Biochemist: The target is a DUF2846 domain-containing protein from Variovorax boronicumulans.

Target sequence: MTALAGLVLVGCSATGPQFKPVSLGLDEGAVVYVYRNDQFKNSAMSVPVLVDENLVGKLANSGYLAIPVTQGQHLVRLDLKEYRGFAGVPLQAQRGESIYLRLDSSYVESGAVGTRSFRLTRLPEALASPEIALTKDSK

Starting minibinder sequence: DDELEEFDLEEFDDDEEDFYEFFEKLFIKVWKKLNKKAKKGKISKEEVERILQALNDAFYNFEDDDEAVYAAVEFMKALLKD

Predicted structure:
């Protein structure tokens, strides 16, 4: 029973383990967390996430990705060509840092065609923690 | 490196898909150019982040303020010419 339900959920909401922070050593780089809250209107979307133009995962509804990065300059971007959108956030990552980015999306129906807006917002850990704790690994 | 005429808005018809792809391509080129300048010490890393964040914010408000997005495109073109 669960195997077929798992296949269906892959296309809608994240199905991986509950959020668990990644521990890095003192001299390792940083971790970038990208997450989405549970939203019914866009629940079928699975959004590719790029770091420095390399695909690192797809972000499903109520999902997160934990992406280790080196210290220094990075660009976190969404691949939104199928949704006619754009969102990209530059980061200066520091050693030992945990960086939280929330993906927000909206959908405005206008006539026969809907329009979507997308945003990646960097949040302090205190604001992100209660939200990301409810998400599941989106890989 | 100075192929800005290839990205002129006048080459861009009213197809919204083409404009989004155009903006994305400009943004990535600007990000790369600003990083090169920062590695050479010509601008700070903080300034690179500030500029790119402002461009991203302009695009986020596209439905409400398309003039800001078109101004952002002109700003990016100017950065790439320099």

Structural biologist: Every structure and binding outcome here comes from prediction rather than measurement.

Biochemist: How does the binder swap Y60E affect complex formation?

Structural biologist: Complex formation is predicted to be disfavoured. Y60, on helix 2, rests against the target's F118 and R119, and the mutant has no reliable bound arrangement. Glutamate probably cannot replace the ring's broad packing surface. The starting sequence remains the working design.

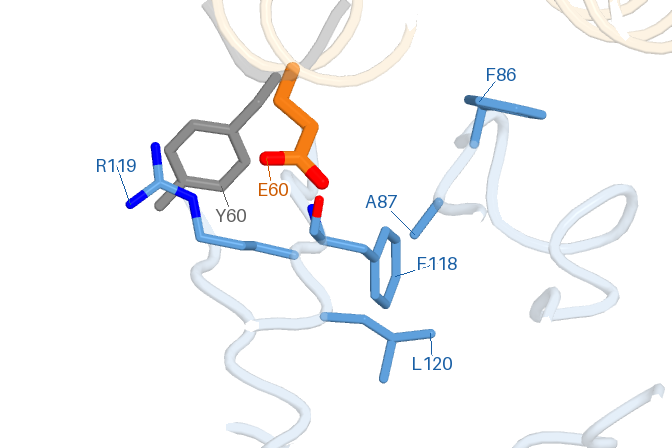
Y60E laid onto the earlier pose, with the old side chain gray, the new one orange, and target residues including F118 and R119 blue. The close-ups each come from a single predicted structure, whose polar contacts are dashed; some don't hold up in repeat predictions, and the text doesn't count them.

Biochemist: True or false: with E16P, the binder no longer binds as well as the working design.

Structural biologist: True, it is predicted to bind less well. This loop glutamate only grazes the target's R84, yet with proline the binder's placement becomes uncertain. Losing a negative charge near arginine, or restricting the backbone, might be responsible.

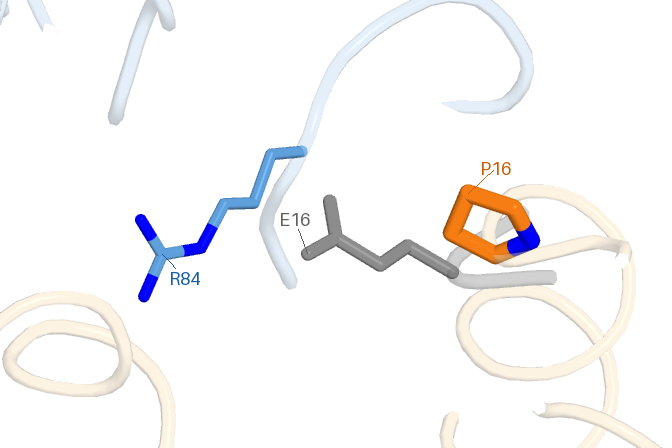
E16P beside the target's R84.

Biochemist: Is K45R expected to enhance or reduce affinity?

Structural biologist: It is expected to reduce it. K45, on helix 2, lies against the target's Q92, and the mutant yields no convincing complex. The positive charge is preserved, and the contacts don't explain the loss.

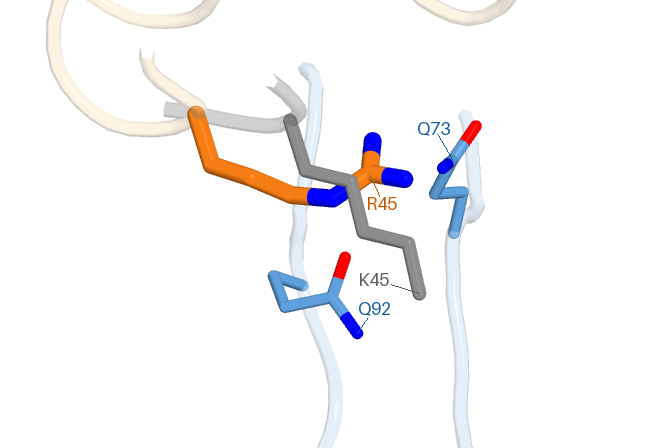
K45R with the target's Q73 and Q92.

Biochemist: What would you expect from L52F?

Structural biologist: Expect roughly unchanged binding. Either side chain reaches from helix 2 to the target's P90. Contacts appear elsewhere with the target's G88, A87 and D104, but bring no clear advantage, so leucine stays.

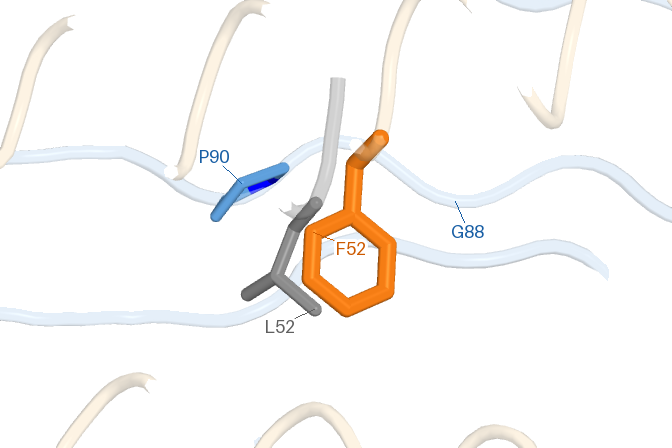
L52F with the target's G88 and P90.

Biochemist: Is the E49I mutant better, worse or a tie?

Structural biologist: Worse, by prediction. E49, on helix 2, touches the target's P90 and Q92 and hydrogen-bonds to the Q92 backbone. Isoleucine's side chain cannot make that bond, which may be why this mutant finds no dependable fit.

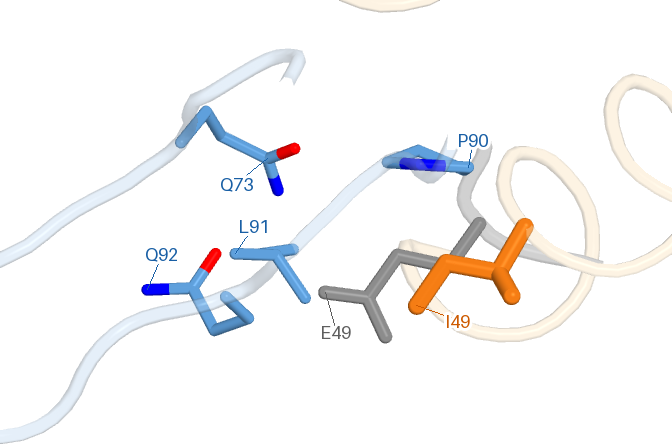
E49I with the target's P90, L91 and Q92.

Biochemist: What does F27Y do to complex formation?

Structural biologist: It is predicted to favour it, and the swap enters the working design. On helix 1, either ring sits against the target's L75 and F86. Elsewhere, the binder's Y20 gains contact with target G85, while its Y60 leaves target F118 and hydrogen-bonds to the backbone of target L120. The added hydroxyl has no evident bonding partner, so it may act by shifting how the binder sits.

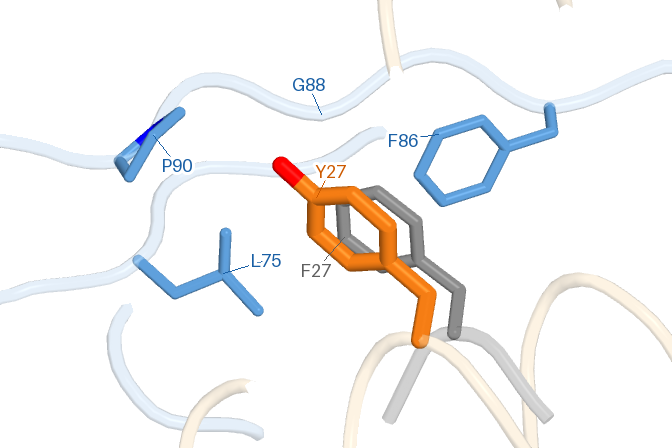
F27Y with the target's L75, F86, G88 and P90.

Biochemist: True or false: E49I, applied to this working design, weakens binding.

Structural biologist: False; it is now predicted to bind better, and the swap is kept. In this background E49 has no stable target contact, whereas isoleucine nestles against the target's P90 and L91. With no hydrogen bond left to sacrifice, the hydrophobic packing is plausibly a net gain. The same swap can have opposite effects in different backgrounds.

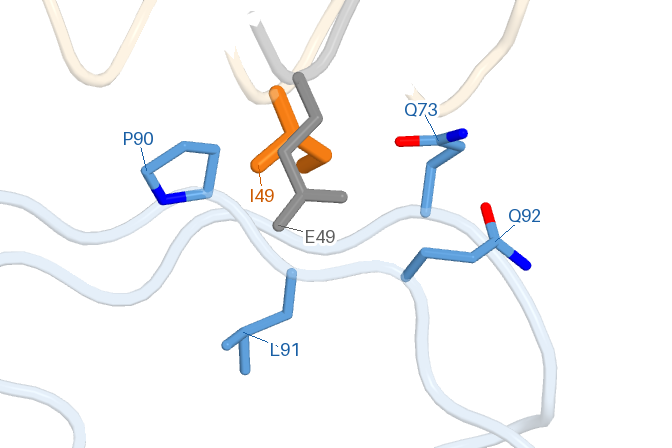
E49I near the target's Q73, P90, L91 and Q92.

Biochemist: Should Y60L raise or lower affinity?

Structural biologist: It is expected to lower it sharply. The tyrosine lies against the target's R119 and hydrogen-bonds to its L120 backbone, and the mutant cannot be placed reliably. Leucine is hydrophobic but lacks the ring and hydroxyl, suggesting that hydrophobicity alone is insufficient here.

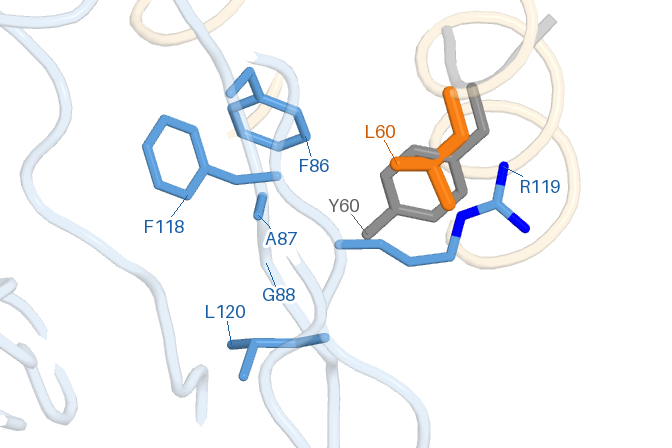
Y60L laid onto the earlier pose, with the target's F118, R119 and L120.

Biochemist: What would you expect with I28T?

Structural biologist: Expect much weaker binding. I28, on helix 1, leans on the target's E53 and R77, and threonine leaves no credible complex. Charged residues still have hydrocarbon stems, which a smaller, more polar side chain probably covers poorly.

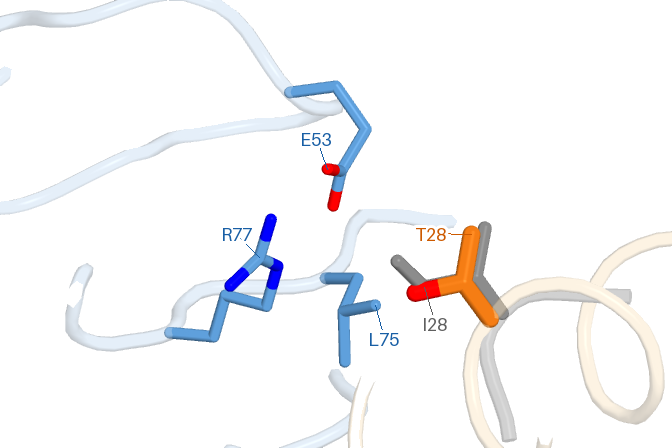
I28T laid onto the earlier pose, with the target's E53, L75 and R77.

Biochemist: Better, worse or tie for F23Y?

Structural biologist: Worse, in the prediction. Both rings reach from helix 1 to the target's F86, so the contacts offer no explanation. The hydroxyl might be costly to shield from water.

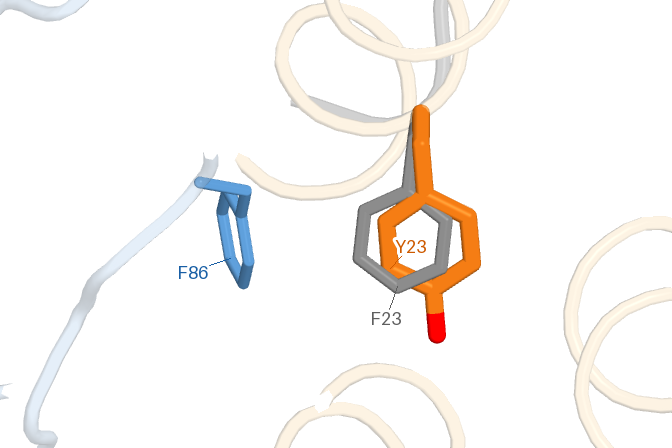
F23Y beside the target's F86.

Biochemist: Predict the effect of N35Q on complex formation.

Structural biologist: It is predicted to be favoured, so Q35 joins the working design. On helix 1, asparagine merely touches the target's Q73, while glutamine hydrogen-bonds to it, presumably thanks to its extra reach. The binder's W31 and K45 also meet that residue, with K45 adding a hydrogen bond from its backbone. Binder E16 loses a salt bridge to target R84, and binder W31 leaves target D52.

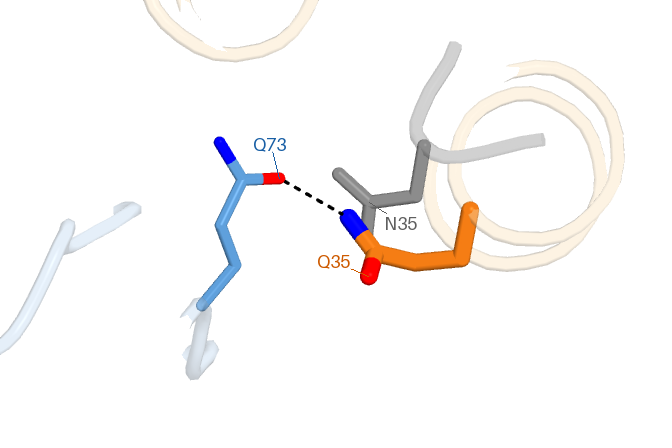
N35Q beside the target's Q73.

Biochemist: True or false: the I49W mutant binds less well than the working design.

Structural biologist: True, and the predicted loss is large. Isoleucine now fits against the target's Q73, P90 and L91, while tryptophan gives no trustworthy placement. Its double ring is probably too bulky for that space.

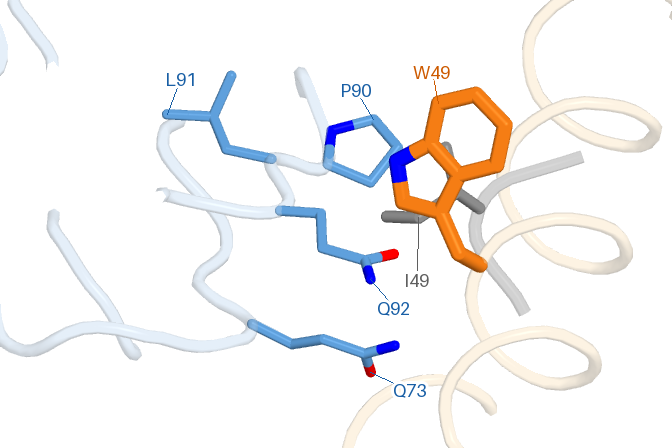
I49W with the target's Q73, P90 and L91.

Biochemist: Is N56G likely to enhance or reduce affinity?

Structural biologist: It is expected to enhance it, and is carried forward. N56, on helix 2, hydrogen-bonds to the backbone of target G88. Glycine gives that up and just brushes target F86, but the bond from binder Y60 to the target's L120 backbone shows up again. Although glycine usually destabilises helices, removing the side chain may let this one settle more comfortably on the target.

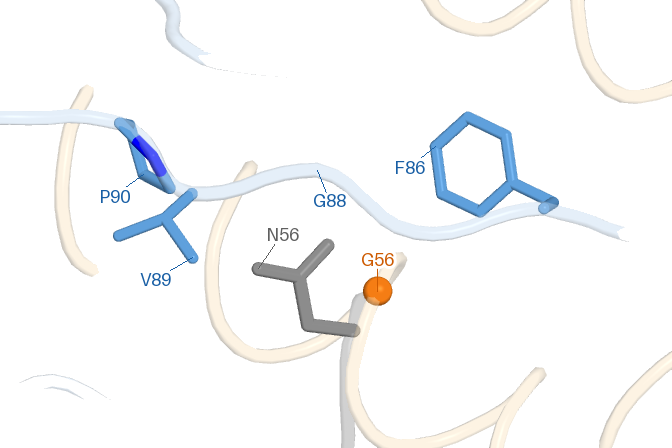
N56G with the target's F86, G88, V89 and P90.

Biochemist: What should I expect from W31I?

Structural biologist: Expect far weaker binding. W31, on helix 1, spans the target's Q73, H74, L75 and P90, and the mutant has no well-defined docking. Isoleucine is probably too small to cover that patch.

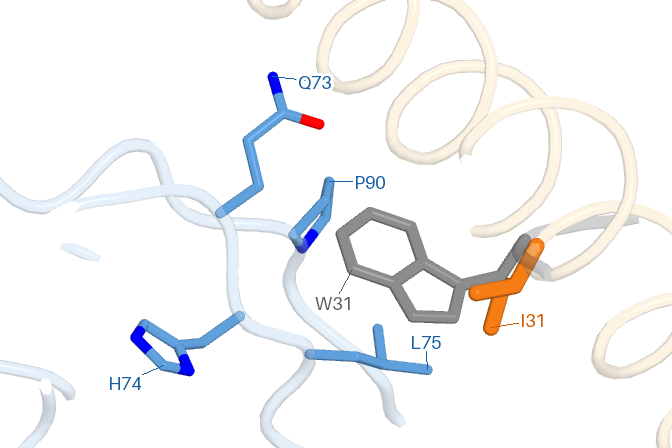
W31I laid onto the earlier pose, with the target's Q73, H74, L75 and P90.

Biochemist: How would you tag L9V: better, worse or tie?

Structural biologist: A predicted tie, so leucine stays. Neither side chain at this loop position keeps contact with the target. The binder's E17 loses touch with target R84, at no apparent cost.

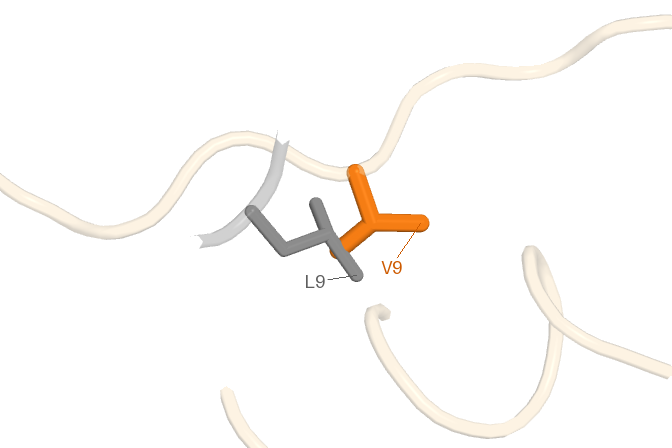
L9V, with no target residue close enough to draw.

Biochemist: How does Q53R affect complex formation?

Structural biologist: It is predicted to be strongly disfavoured. Either residue, on helix 2, touches the target's P90. Binder D57 gains a salt bridge to target R119, and binder Y60 meets target F118. However, the binder's Y20 and I28 lose target G85 and R77 respectively, and its Q35 loses the hydrogen bond to target Q73. The long, charged arginine may shift the binder away from more valuable contacts.

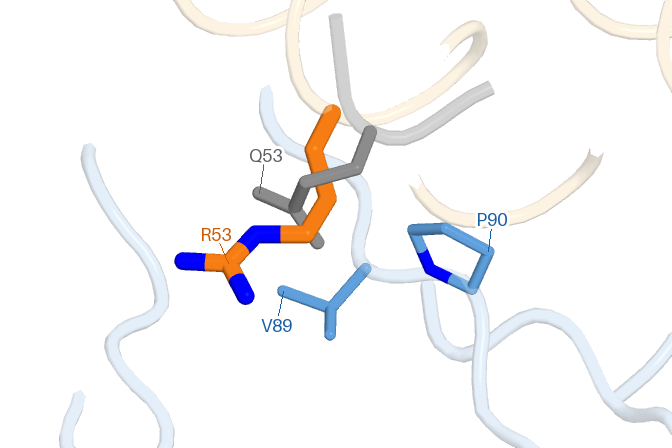
Q53R with the target's V89 and P90.

Biochemist: True or false: D15T weakens binding.

Structural biologist: False; it is predicted to bind about as well. Neither residue in this loop engages the target consistently, which probably explains the indifference. The working design keeps aspartate.

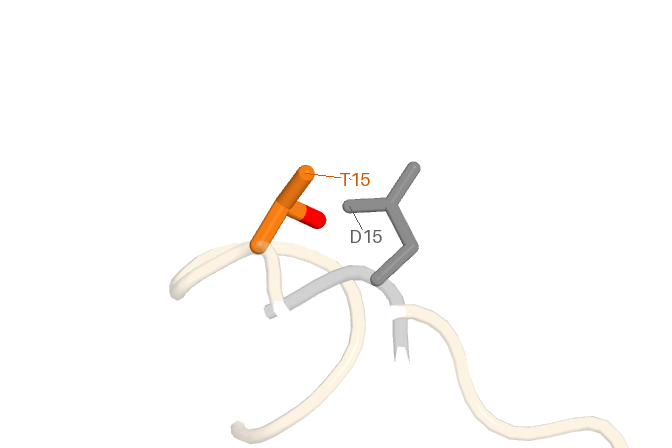
D15T, with no target residue near enough to show.

Biochemist: Is Y27F expected to enhance or reduce affinity?

Structural biologist: It is expected to reduce it greatly. The ring still meets the target's L75 and F86, but binder E17 loses target R84, and target Q73 loses both its bond to the binder's K45 backbone and its contact with binder I49. As with Q53R, the binder's D57 and Y60 pick up target R119 and F118. This again suggests that the hydroxyl influences overall seating.

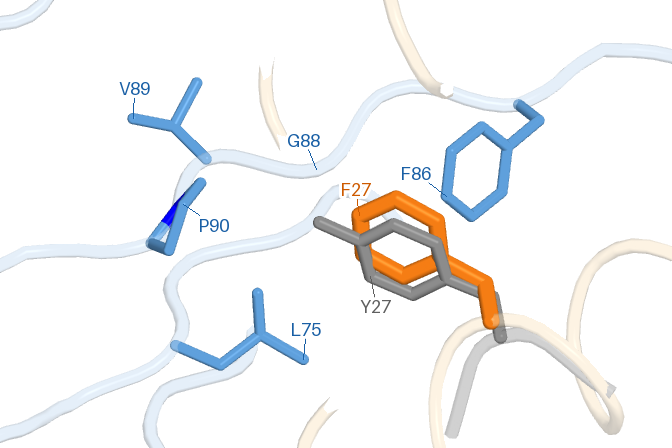
Y27F with the target's L75, F86, G88 and P90.

Biochemist: And what would you expect from Y27D?

Structural biologist: Expect much weaker binding. Tyrosine covers the target's L75 and F86, whereas aspartate produces no reliable complex. A short, charged side chain is presumably a poor match for those hydrophobic neighbours.

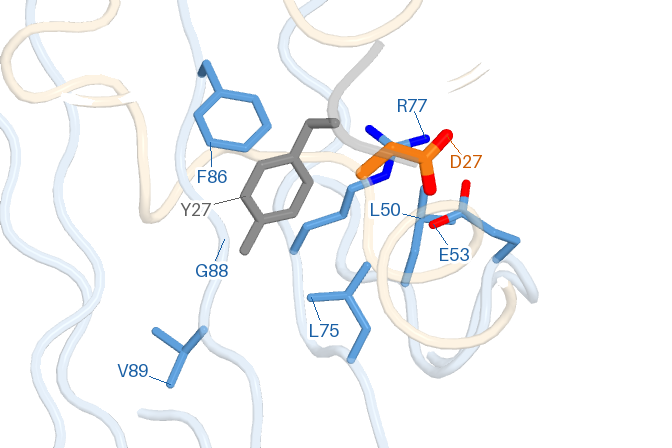
Y27D laid onto the earlier pose, with target residues including L75, R77 and F86.

Biochemist: Which design comes out best overall?

Structural biologist: The one carrying F27Y, N35Q, E49I and N56G. It is predicted to bind far better than the start, with a confidently modelled interface.

Its sequence: DDELEEFDLEEFDDDEEDFYEFFEKLYIKVWKKLQKKAKKGKISKEEVIRILQALGDAFYNFEDDDEAVYAAVEFMKALLKD

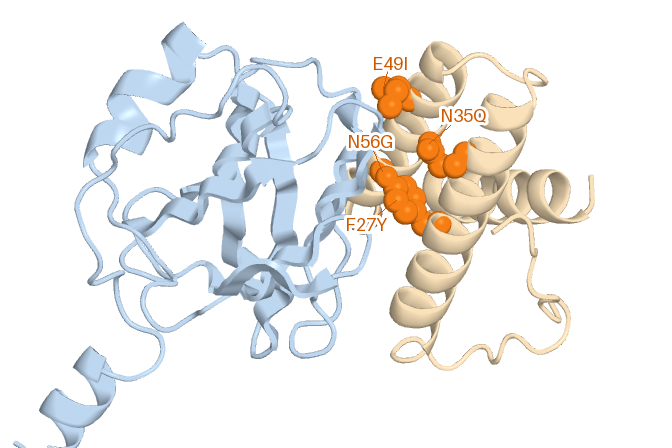
The whole final complex, with the target pale blue, the binder pale orange, and side chains that differ from the start as orange spheres.

Biochemist: So what does this target want from a binder?

Structural biologist: The predictions favour two helices covering the target's L75, F86 and P90, with polar bonds around that hydrophobic patch. On the binder, they prefer tyrosine at 27 and 60, broad tryptophan at 31, phenylalanine at 23 and isoleucine at 28. Isoleucine also suits 49 once Y27 is present. Glutamine at 35 reaches target Q73, and glycine does better than asparagine at 56. The binder's E24 forms a salt bridge with target R77 and its F59 covers target G85 and F86, though no swap tests either.

The predictions disfavour stripping the rings from binder positions 27, 31 or 60, adding polarity at 23 or 28, and placing tryptophan at 49, proline at 16, or arginine at 45 or 53. They also suggest judging each swap by the whole interface, since a new salt bridge can accompany a loss and a surrendered hydrogen bond can accompany a gain.